# Mutating a nanobody against an HNH nuclease domain protein

The target is an HNH nuclease domain-containing protein from Lachnospiraceae.

Target sequence: MKRRKRKENLKNLIWAKTNGICAKCGRAVEIDKRTIDHFIPKYHGGTDDIRNLIPLCKACNRAKSSRLMSIEECCPFLDEEYKIEIRKYVGRK

Starting nanobody, numbered sequentially along the chain: QVQLVESGGGSVQAGGSLRLSCAASGNTFFLASMGWFRQAPGKEREGVAALDGIFGRTYYADSVKGRFTVSLDNAKNTVYLQMNSLKPEDTALYYCAATLTVSDDVQTRASDYDYWGQGTQVTVSA

Co-folded model of the target and the binder:
């Protein structure tokens, strides 16, 4: 499987968390504008654990950059079950 | 938290077949990879087969290629290991393992895995 195809499959998995809306702004996002970002950025020690991967549009991704944010600032449109998993991920570290 | 429960182990004569199952429960939406490992007495644990749940990529150790098949039932969050043409050398305690970490390549090393089952014994008599 080619690297580009694998990245597209992961993006589809992560965006299933919100059924195609940006977790930060709540807008529906076309496939070519969908990004994946780390809730805890890699700069701050975040990992590629699926719980740490957030569906953001390009604009919200740029605005977040590599900053630490609360779950409610970062991902207000993420369903509570996924927010709970982020809290577990953070508490694991 | 992910819990893994293996089943399907047992005793069989050489040339026989067994199918191992590993049911995952808990935060199963987040499973990235599942794998099978085995450990014979006095030996180190070795990777047998692995499956990347995101892409369906598979890995098999050279010693089991063509005889063992790993597969995943996403609806049940259950990974299977079909073991055919079993040899006495396949005798071991078989472990299921899982991780939430995504990788560009199939994860084949025990250190790549965060969650482990208790194991199920497979015994192959000559």
């Amino acid at each position: 499987m080619k690297r580009r195809k694998r990245k597209e499959n992961l993006k589809n998995l992560i965006w299933a968390k919100t059924n195609g809306i940006c977790a930060k702004c709540g807008r529906a996002v076309e496939i070519d504008k969908r990004t994946i970002d780390h809730f805890i950025p890699k700069y701050h020690g975040g990992t590629d654990d699926i719980r740490n991967l957030i569906p953001l549009c390009k604009a919200c991704n740029r605005a977040k950059s590599s900053r630490l944010m609360s779950i409610e600032e970062c991902c207000p449109f993420l369903d509570e079950e996924y927010k709970i998993e982020i809290r577990k991920y953070v508490g694991r570290k | 938290q992910v819990q893994l429960v293996e089943s399907g182990g047992g005793s069989v004569q050489a040339g026989g077949s067994l199918r191992l199952s590993c049911a995952a429960s808990g935060n199963t939406f987040f499973l990235a990879s599942m794998g099978w490992f085995r450990q014979a007495p006095g030996k180190e644990r070795e990777g047998v087969a692995a499956l990347d749940g995101i892409f369906g990529r598979t890995y098999y150790a050279d010693s089991v290629k063509g005889r063992f098949t790993v597969s995943l039932d996403n609806a049940k969050n259950t990974v299977y290991l079909q073991m055919n043409s079993l040899k006495p050398e396949d005798t071991a305690l078989y472990y299921c393992a899982a991780t939430l970490t995504v990788s560009d390549d199939v994860q084949t090393r025990a250190s790549d895995y965060d969650y482990w089952g208790q194991g199920t014994q497979v015994t192959v008599s000559a």

All structures and binding effects here are computed rather than measured.

## Trial 1: Tyrosine in place of Phe55, isoleucine in place of Thr101

Problem: Is it worth giving the binder tyrosine at 55 and isoleucine at 101?

Solution: Probably not; binding is predicted to fall. In the starting design, our baseline, Phe55 of the CDR2 loop rests against the target's Arg6 and Asn9, while Thr101 of CDR3 grazes its Asp48 and Asp49. The variant has no reliable docked position, and neither mutation can be singled out.

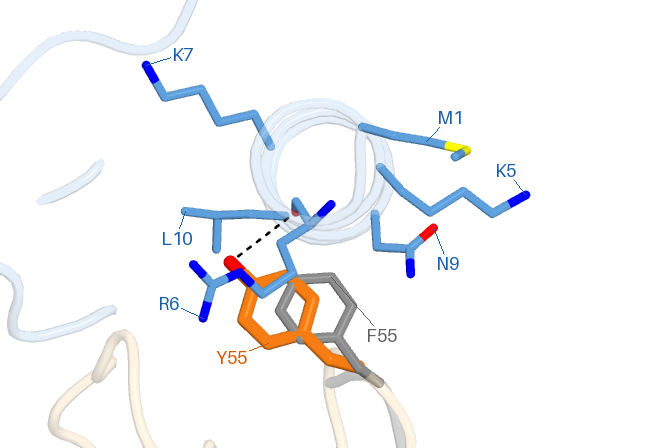
Tyrosine in place of Phe55 near target Arg6, Asn9 and Leu10, with the old side chain gray, the new one orange and target residues blue. Here and below, any dashes link polar atoms that lie close in one sampled model; the text goes by what most predictions agree on, which may be fewer bonds.

## Trial 2: Glycine in place of Ile54

Problem: With glycine at binder position 54, does binding go down?

Solution: Yes, it is predicted to. Ile54, in CDR2, lies against Asn9, Leu10 and Leu13 on a target helix. Glycine has no side chain to cover those leucines, which may be why no convincing complex emerges.

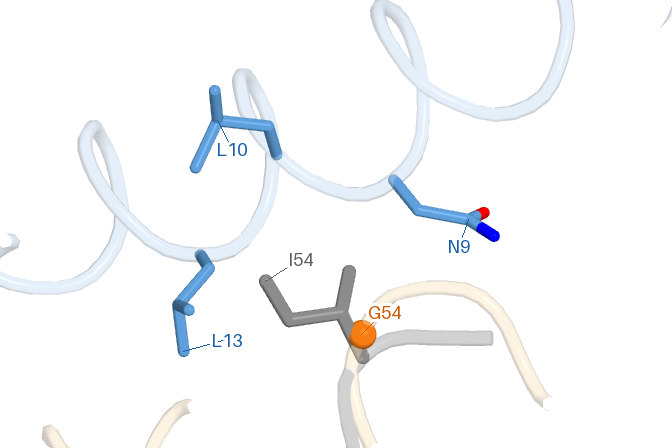
Glycine in place of Ile54, beside target Asn9, Leu10 and Leu13.

## Trial 3: Threonine in place of Ile54

Problem: Should I worry that threonine at 54 might wreck binding?

Solution: Yes, binding is predicted to worsen, and the binder's placement becomes uncertain. Threonine branches like isoleucine, but it is shorter and carries a hydroxyl, probably a poor match for the target's greasy Leu10 and Leu13.

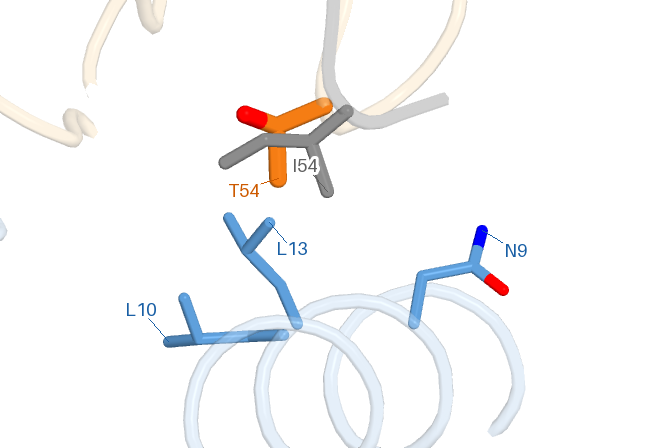
Threonine in place of Ile54, with target Asn9, Leu10 and Leu13.

## Trial 4: Serine in place of Ile54

Problem: Does serine at 54 weaken or strengthen the association?

Solution: It weakens it in the prediction, leaving no dependable pose. Serine could in principle hydrogen bond with the target's Asn9, but like glycine and threonine it gives up hydrophobic bulk that this spot seems to need.

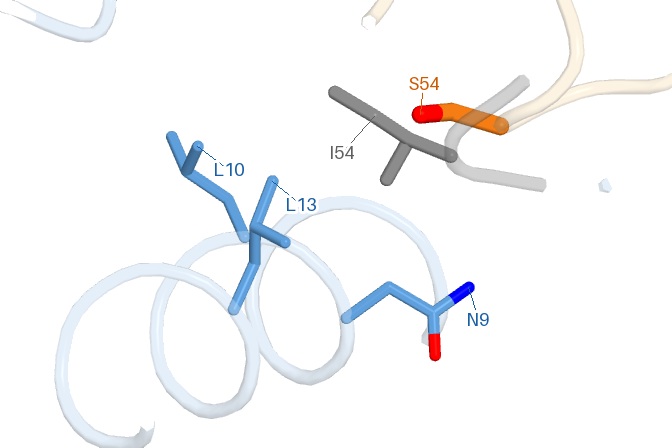
Serine in place of Ile54, near target Asn9, Leu10 and Leu13.

## Trial 5: Methionine in place of Ile54, glutamine in place of Asp104

Problem: Would dropping this double mutation from the panel mean missing a better binder?

Solution: No, drop it; predicted binding declines and the docking is unresolved. Methionine is hydrophobic but more flexible than Ile54. Asp104, in CDR3, has a backbone-mediated hydrogen bond to the target's Arg6, and glutamine removes a negative charge nearby. Either mutation could be responsible.

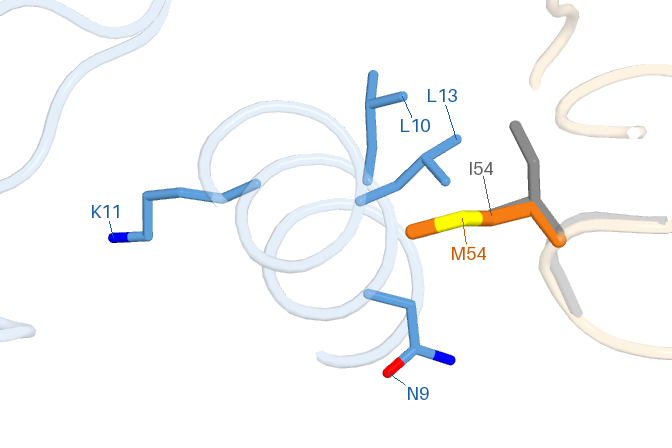
Methionine in place of Ile54, laid onto the baseline's pose near target Asn9, Leu10, Lys11 and Leu13.

## Trial 6: Glutamate in place of Phe30

Problem: I'm thinking about glutamate at binder position 30. Is it worth it?

Solution: Probably not; weaker binding is expected, with no trustworthy pose. Phe30, in CDR1, nestles against the target's Ile50, Arg51, Tyr82 and Glu85. Glutamate might pair with Arg51, but it likely sacrifices the ring's broad packing and brings a like charge toward Glu85.

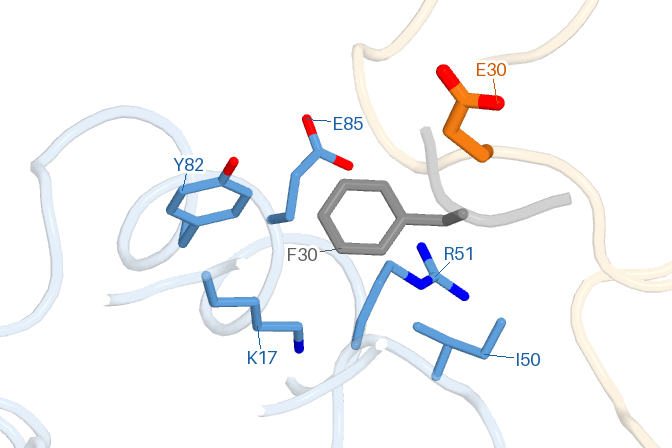
Glutamate in place of Phe30, laid onto the baseline's pose among target Lys17, Ile50, Arg51, Tyr82 and Glu85.

## Trial 7: Phenylalanine in place of Leu31, isoleucine in place of Leu100

Problem: After these two mutations, does binding to the target go down?

Solution: Yes, computed binding drops. Leu31, in CDR1, only brushes the target's Ile50. Leu100, in CDR3, hydrogen bonds with Ile50 backbone to backbone and leans on the target's Arg51. Isoleucine branches closer to the backbone and might disturb that bond, but with paired mutations and no settled pose, this is a guess.

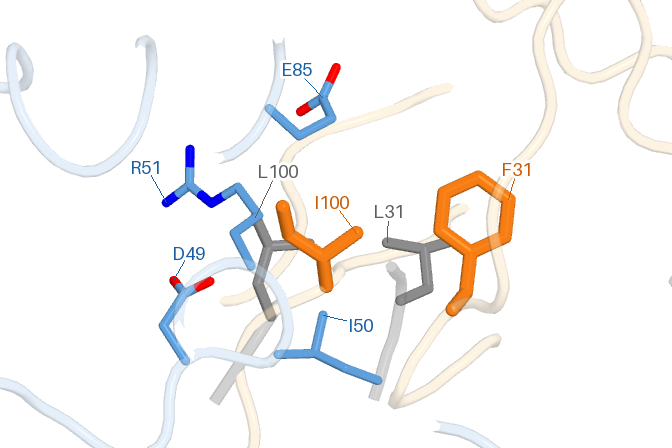
Isoleucine in place of Leu100 and phenylalanine in place of Leu31, with target Asp49, Ile50, Arg51 and Glu85.

## Trial 8: Glycine in place of Ala32

Problem: I'm worried that glycine at 32 might harm binding. Should I be?

Solution: Yes, the prediction is for poorer binding, without a clear docking. Ala32 hardly meets the target's Ile50, so contacts explain little. Glycine may loosen CDR1, the loop carrying the binder's Phe29 and Phe30.

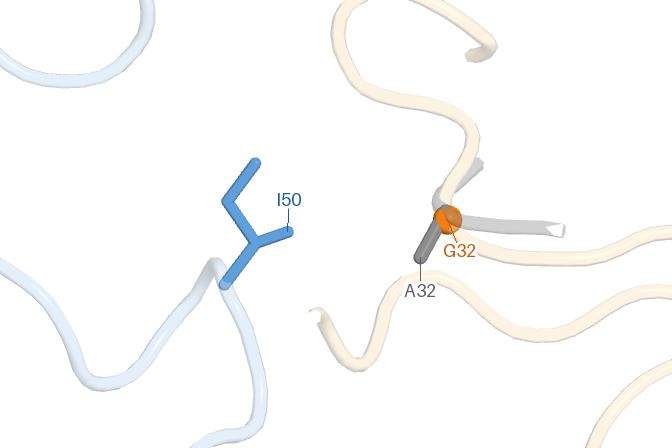
Glycine in place of Ala32, near target Ile50.

## Trial 9: Phenylalanine in place of Val102

Problem: Does phenylalanine at 102 loosen or tighten the binder's hold?

Solution: It is predicted to loosen it. Val102, in CDR3, sits against the target's Leu10 and Ile50, and its backbone hydrogen bonds with that of the target's Asp48. The variant cannot be placed with confidence, perhaps because a ring is too large for this space.

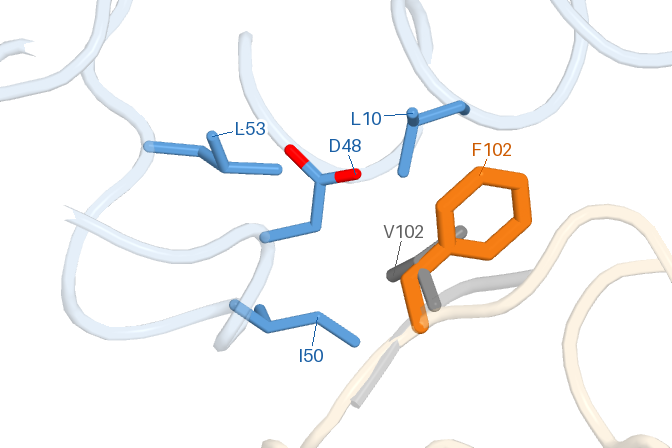
Phenylalanine in place of Val102, among target Leu10, Asp48, Ile50 and Leu53.

## Trial 10: Serine in place of Phe29

Problem: I'm tempted to skip serine at 29. Would I miss a better binder?

Solution: No, skip it; modelled binding declines and the pose is in doubt. Phe29, in CDR1, covers the target's Leu13, Lys17 and Tyr82. Leucine, tyrosine and lysine's carbon chain all offer nonpolar surface, which small, polar serine probably leaves exposed.

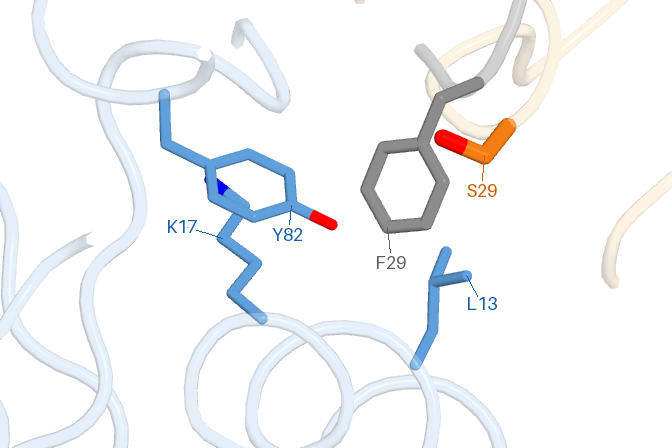
Serine in place of Phe29, facing target Leu13, Lys17 and Tyr82.

## Trial 11: Isoleucine in place of Leu31

Problem: Is isoleucine at binder position 31 worth a try?

Solution: Probably, yes. A large gain in binding is predicted, and this variant becomes the baseline. The contacts don't explain it: Ile31 skims the target's Ile50 just as leucine does, and the binder's Phe55 loses its packing against target Asn9. Isoleucine may support the shape of CDR1 better.

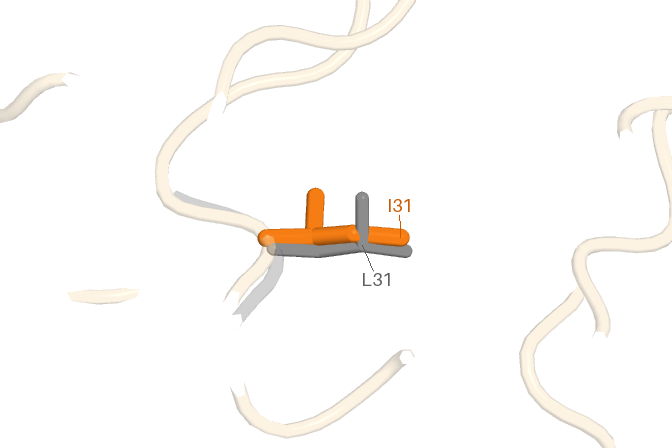
Isoleucine in place of Leu31, with no target residue close enough to draw.

## Trial 12: Methionine in place of Phe30

Problem: With methionine at 30, does binding go down?

Solution: Yes, the predicted fall is steep, and no credible pose remains. Methionine keeps the position hydrophobic, yet its flexible chain apparently cannot stand in for a flat ring against the target's Ile50, Arg51, Tyr82 and Glu85.

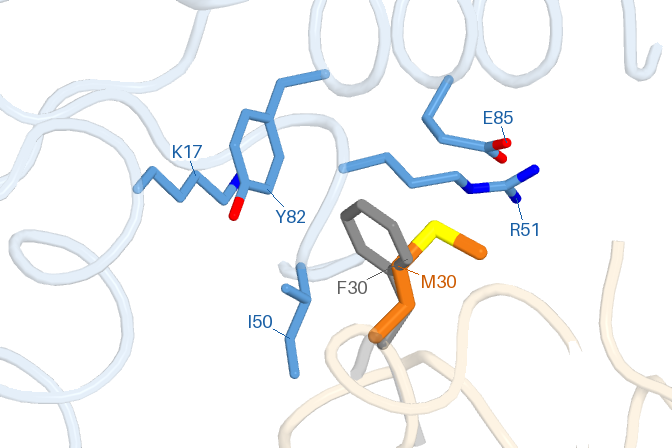
Methionine in place of Phe30, among target Lys17, Ile50, Arg51, Tyr82 and Glu85.

## Trial 13: Aspartate in place of Phe55

Problem: Should I worry that aspartate at 55 might wreck binding?

Solution: No, it is predicted to enhance binding greatly, and it joins Ile31 in the baseline. Going into this trial, Phe55 lies against the target's Arg6 and Leu10. Asp55 gives up Leu10 but stays against Arg6 and forms a salt bridge with it, pairing opposite charges.

Other binder residues gather around Arg6 too: Asp52 gains a salt bridge, Ser103 gains a backbone-mediated hydrogen bond, and Ile54 packs against it while leaving target Leu13. This positively charged spot seems better served by an acid than by a ring.

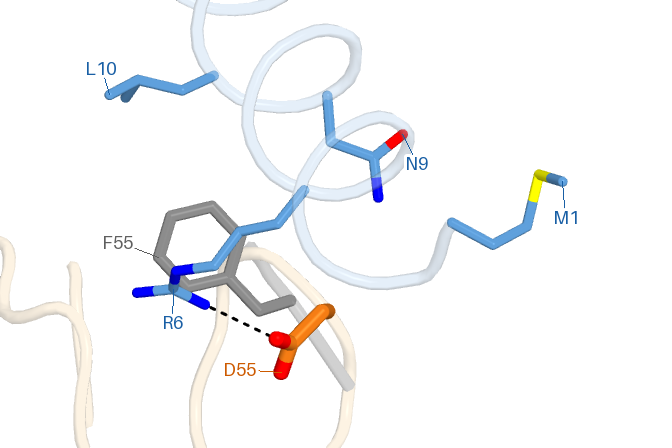
Aspartate in place of Phe55, with target Met1, Arg6, Asn9 and Leu10.

## Trial 14: Glutamate in place of Asp104

Problem: Does glutamate at 104 weaken or strengthen the association?

Solution: Neither, by the prediction, so the baseline stays. Asp104 now makes only glancing contact with the target's Arg6, whereas the longer Glu104 reaches a salt bridge with its Arg3. That bridge may be too exposed to water to add much.

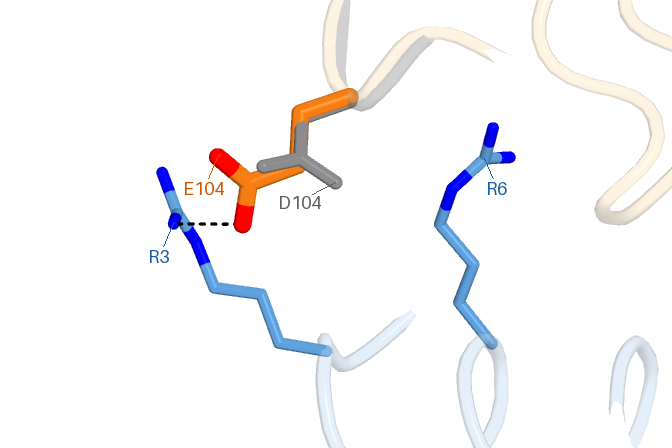
Glutamate in place of Asp104, with target Arg3 and Arg6.

## Trial 15: Tyrosine in place of Ser103

Problem: If I leave tyrosine at 103 off the panel, do I miss a better binder?

Solution: No, it is expected to bind about the same, and it is not carried forward. Ser103 and Tyr103, in CDR3, make the same backbone-mediated hydrogen bond to the target's Arg6. The ring finds no new contact, suggesting that the side chain matters little here.

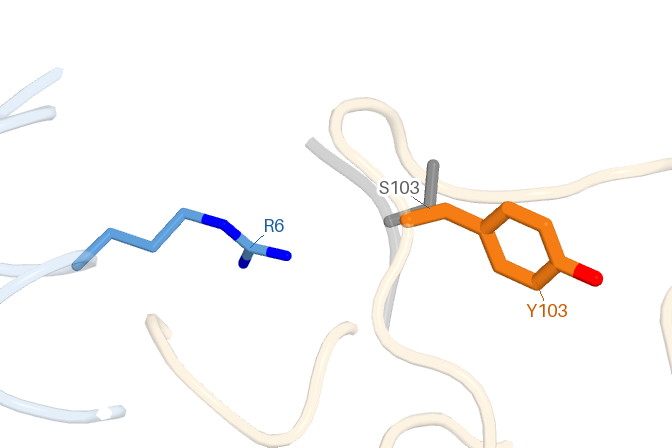
Tyrosine in place of Ser103, beside target Arg6.

## Trial 16: Phenylalanine in place of Asp52

Problem: Is phenylalanine at binder position 52 worth making?

Solution: Probably not; binding is predicted to fall sharply. Asp52, in CDR2, forms a salt bridge with the target's Arg6, while Phe52 finds no lasting target contact. The binder's Ser103 also loses its hydrogen bond to Arg6. Its Asp104 picks up a salt bridge to that arginine, but this apparently cannot compensate.

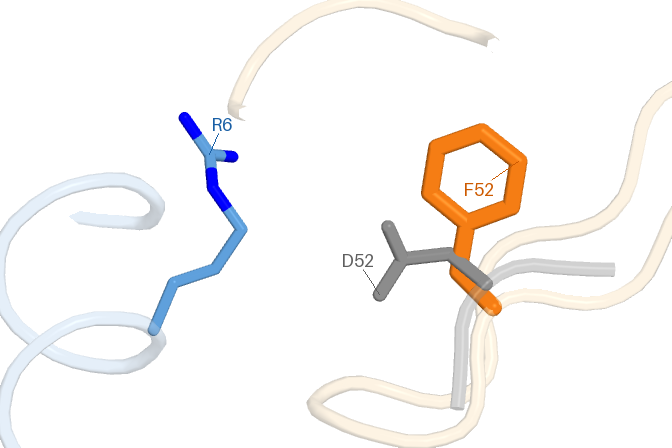
Phenylalanine in place of Asp52, near target Arg6.

## Trial 17: Phenylalanine in place of Leu100, arginine in place of Ser103

Problem: After these two CDR3 mutations, does binding go down?

Solution: No, predicted binding goes up instead, and both enter the baseline. Phe100 keeps leucine's backbone bond to the target's Ile50 and its packing against Arg51. Arg103 keeps serine's hydrogen bond to target Arg6. Elsewhere, the binder's Asp55 gains contact with target Met1, and its Thr101 loses contact with target Asp48. An aromatic face may suit Arg51's positive charge, but neither mutation is tested alone, so the credit belongs to the pair.

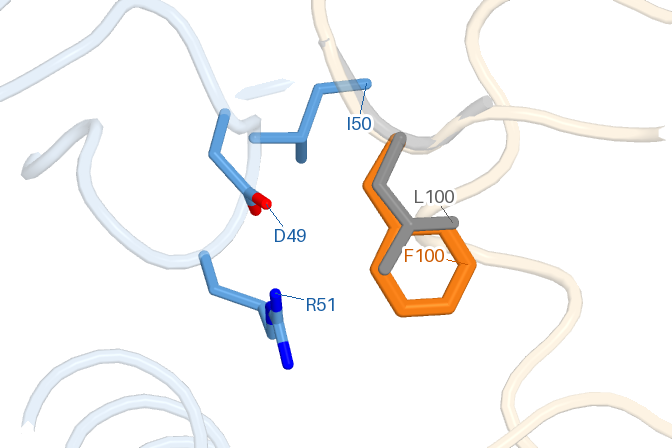
Phenylalanine in place of Leu100, with target Asp49, Ile50 and Arg51.

## Trial 18: Leucine in place of Phe30

Problem: I'm worried that leucine at 30 might hurt binding. Should I be?

Solution: Yes, binding is predicted to worsen, so Phe30 stays. Leu30 still touches the target's Arg51 and Glu85 but loses Ile50 and Tyr82, and the binder's neighboring Phe29 comes away from target Leu13 and Lys17. Together with the glutamate and methionine results, this suggests that the ring fills the site and steadies its neighbor.

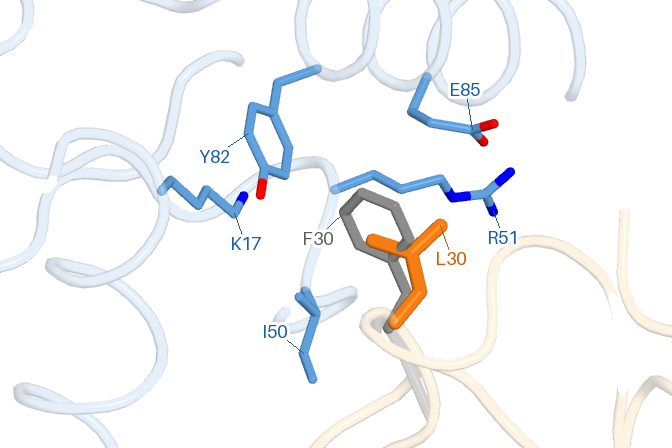
Leucine in place of Phe30, among target Lys17, Ile50, Arg51, Tyr82 and Glu85.

## The best design and what this target wants

The best design comes from trial 17 and carries Ile31, Asp55, Phe100 and Arg103. It is predicted to bind far better than the starting nanobody, with a confidently modelled interface.

Final sequence: QVQLVESGGGSVQAGGSLRLSCAASGNTFFIASMGWFRQAPGKEREGVAALDGIDGRTYYADSVKGRFTVSLDNAKNTVYLQMNSLKPEDTALYYCAATFTVRDDVQTRASDYDYWGQGTQVTVSA

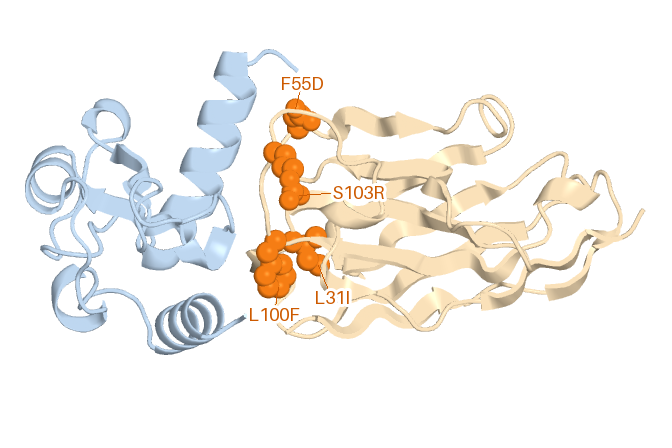
The whole final complex, with the target pale blue, the binder pale orange and side chains that differ from the start as orange spheres.

In CDR1, the predictions favor aromatic rings at 29 and 30, covering the target's helical surface around Leu13, Ile50 and Tyr82, while the binder's Asn27 hydrogen bonds to target Glu85. They also favor alanine over glycine at 32 and isoleucine over leucine at 31, although neither position makes much contact.

In CDR2, they favor aspartates at 52 and 55 to meet the target's Arg6, with hydrophobic Ile54 against its Leu10. The binder's Arg57 remains a like charge near Arg6, with no replacement tested.

In CDR3, they favor compact Val102 and, as a pair, Phe100 and Arg103. The backbones of 100 and 102 bond to the target's Ile50 and Asp48, while positions 103 and 104 appear more forgiving of side-chain changes.

The predictions argue against giving up either CDR1 ring, putting a small or polar residue at 54, crowding 102 with a ring, or trading the acid at 52 for a bulky hydrophobic side chain.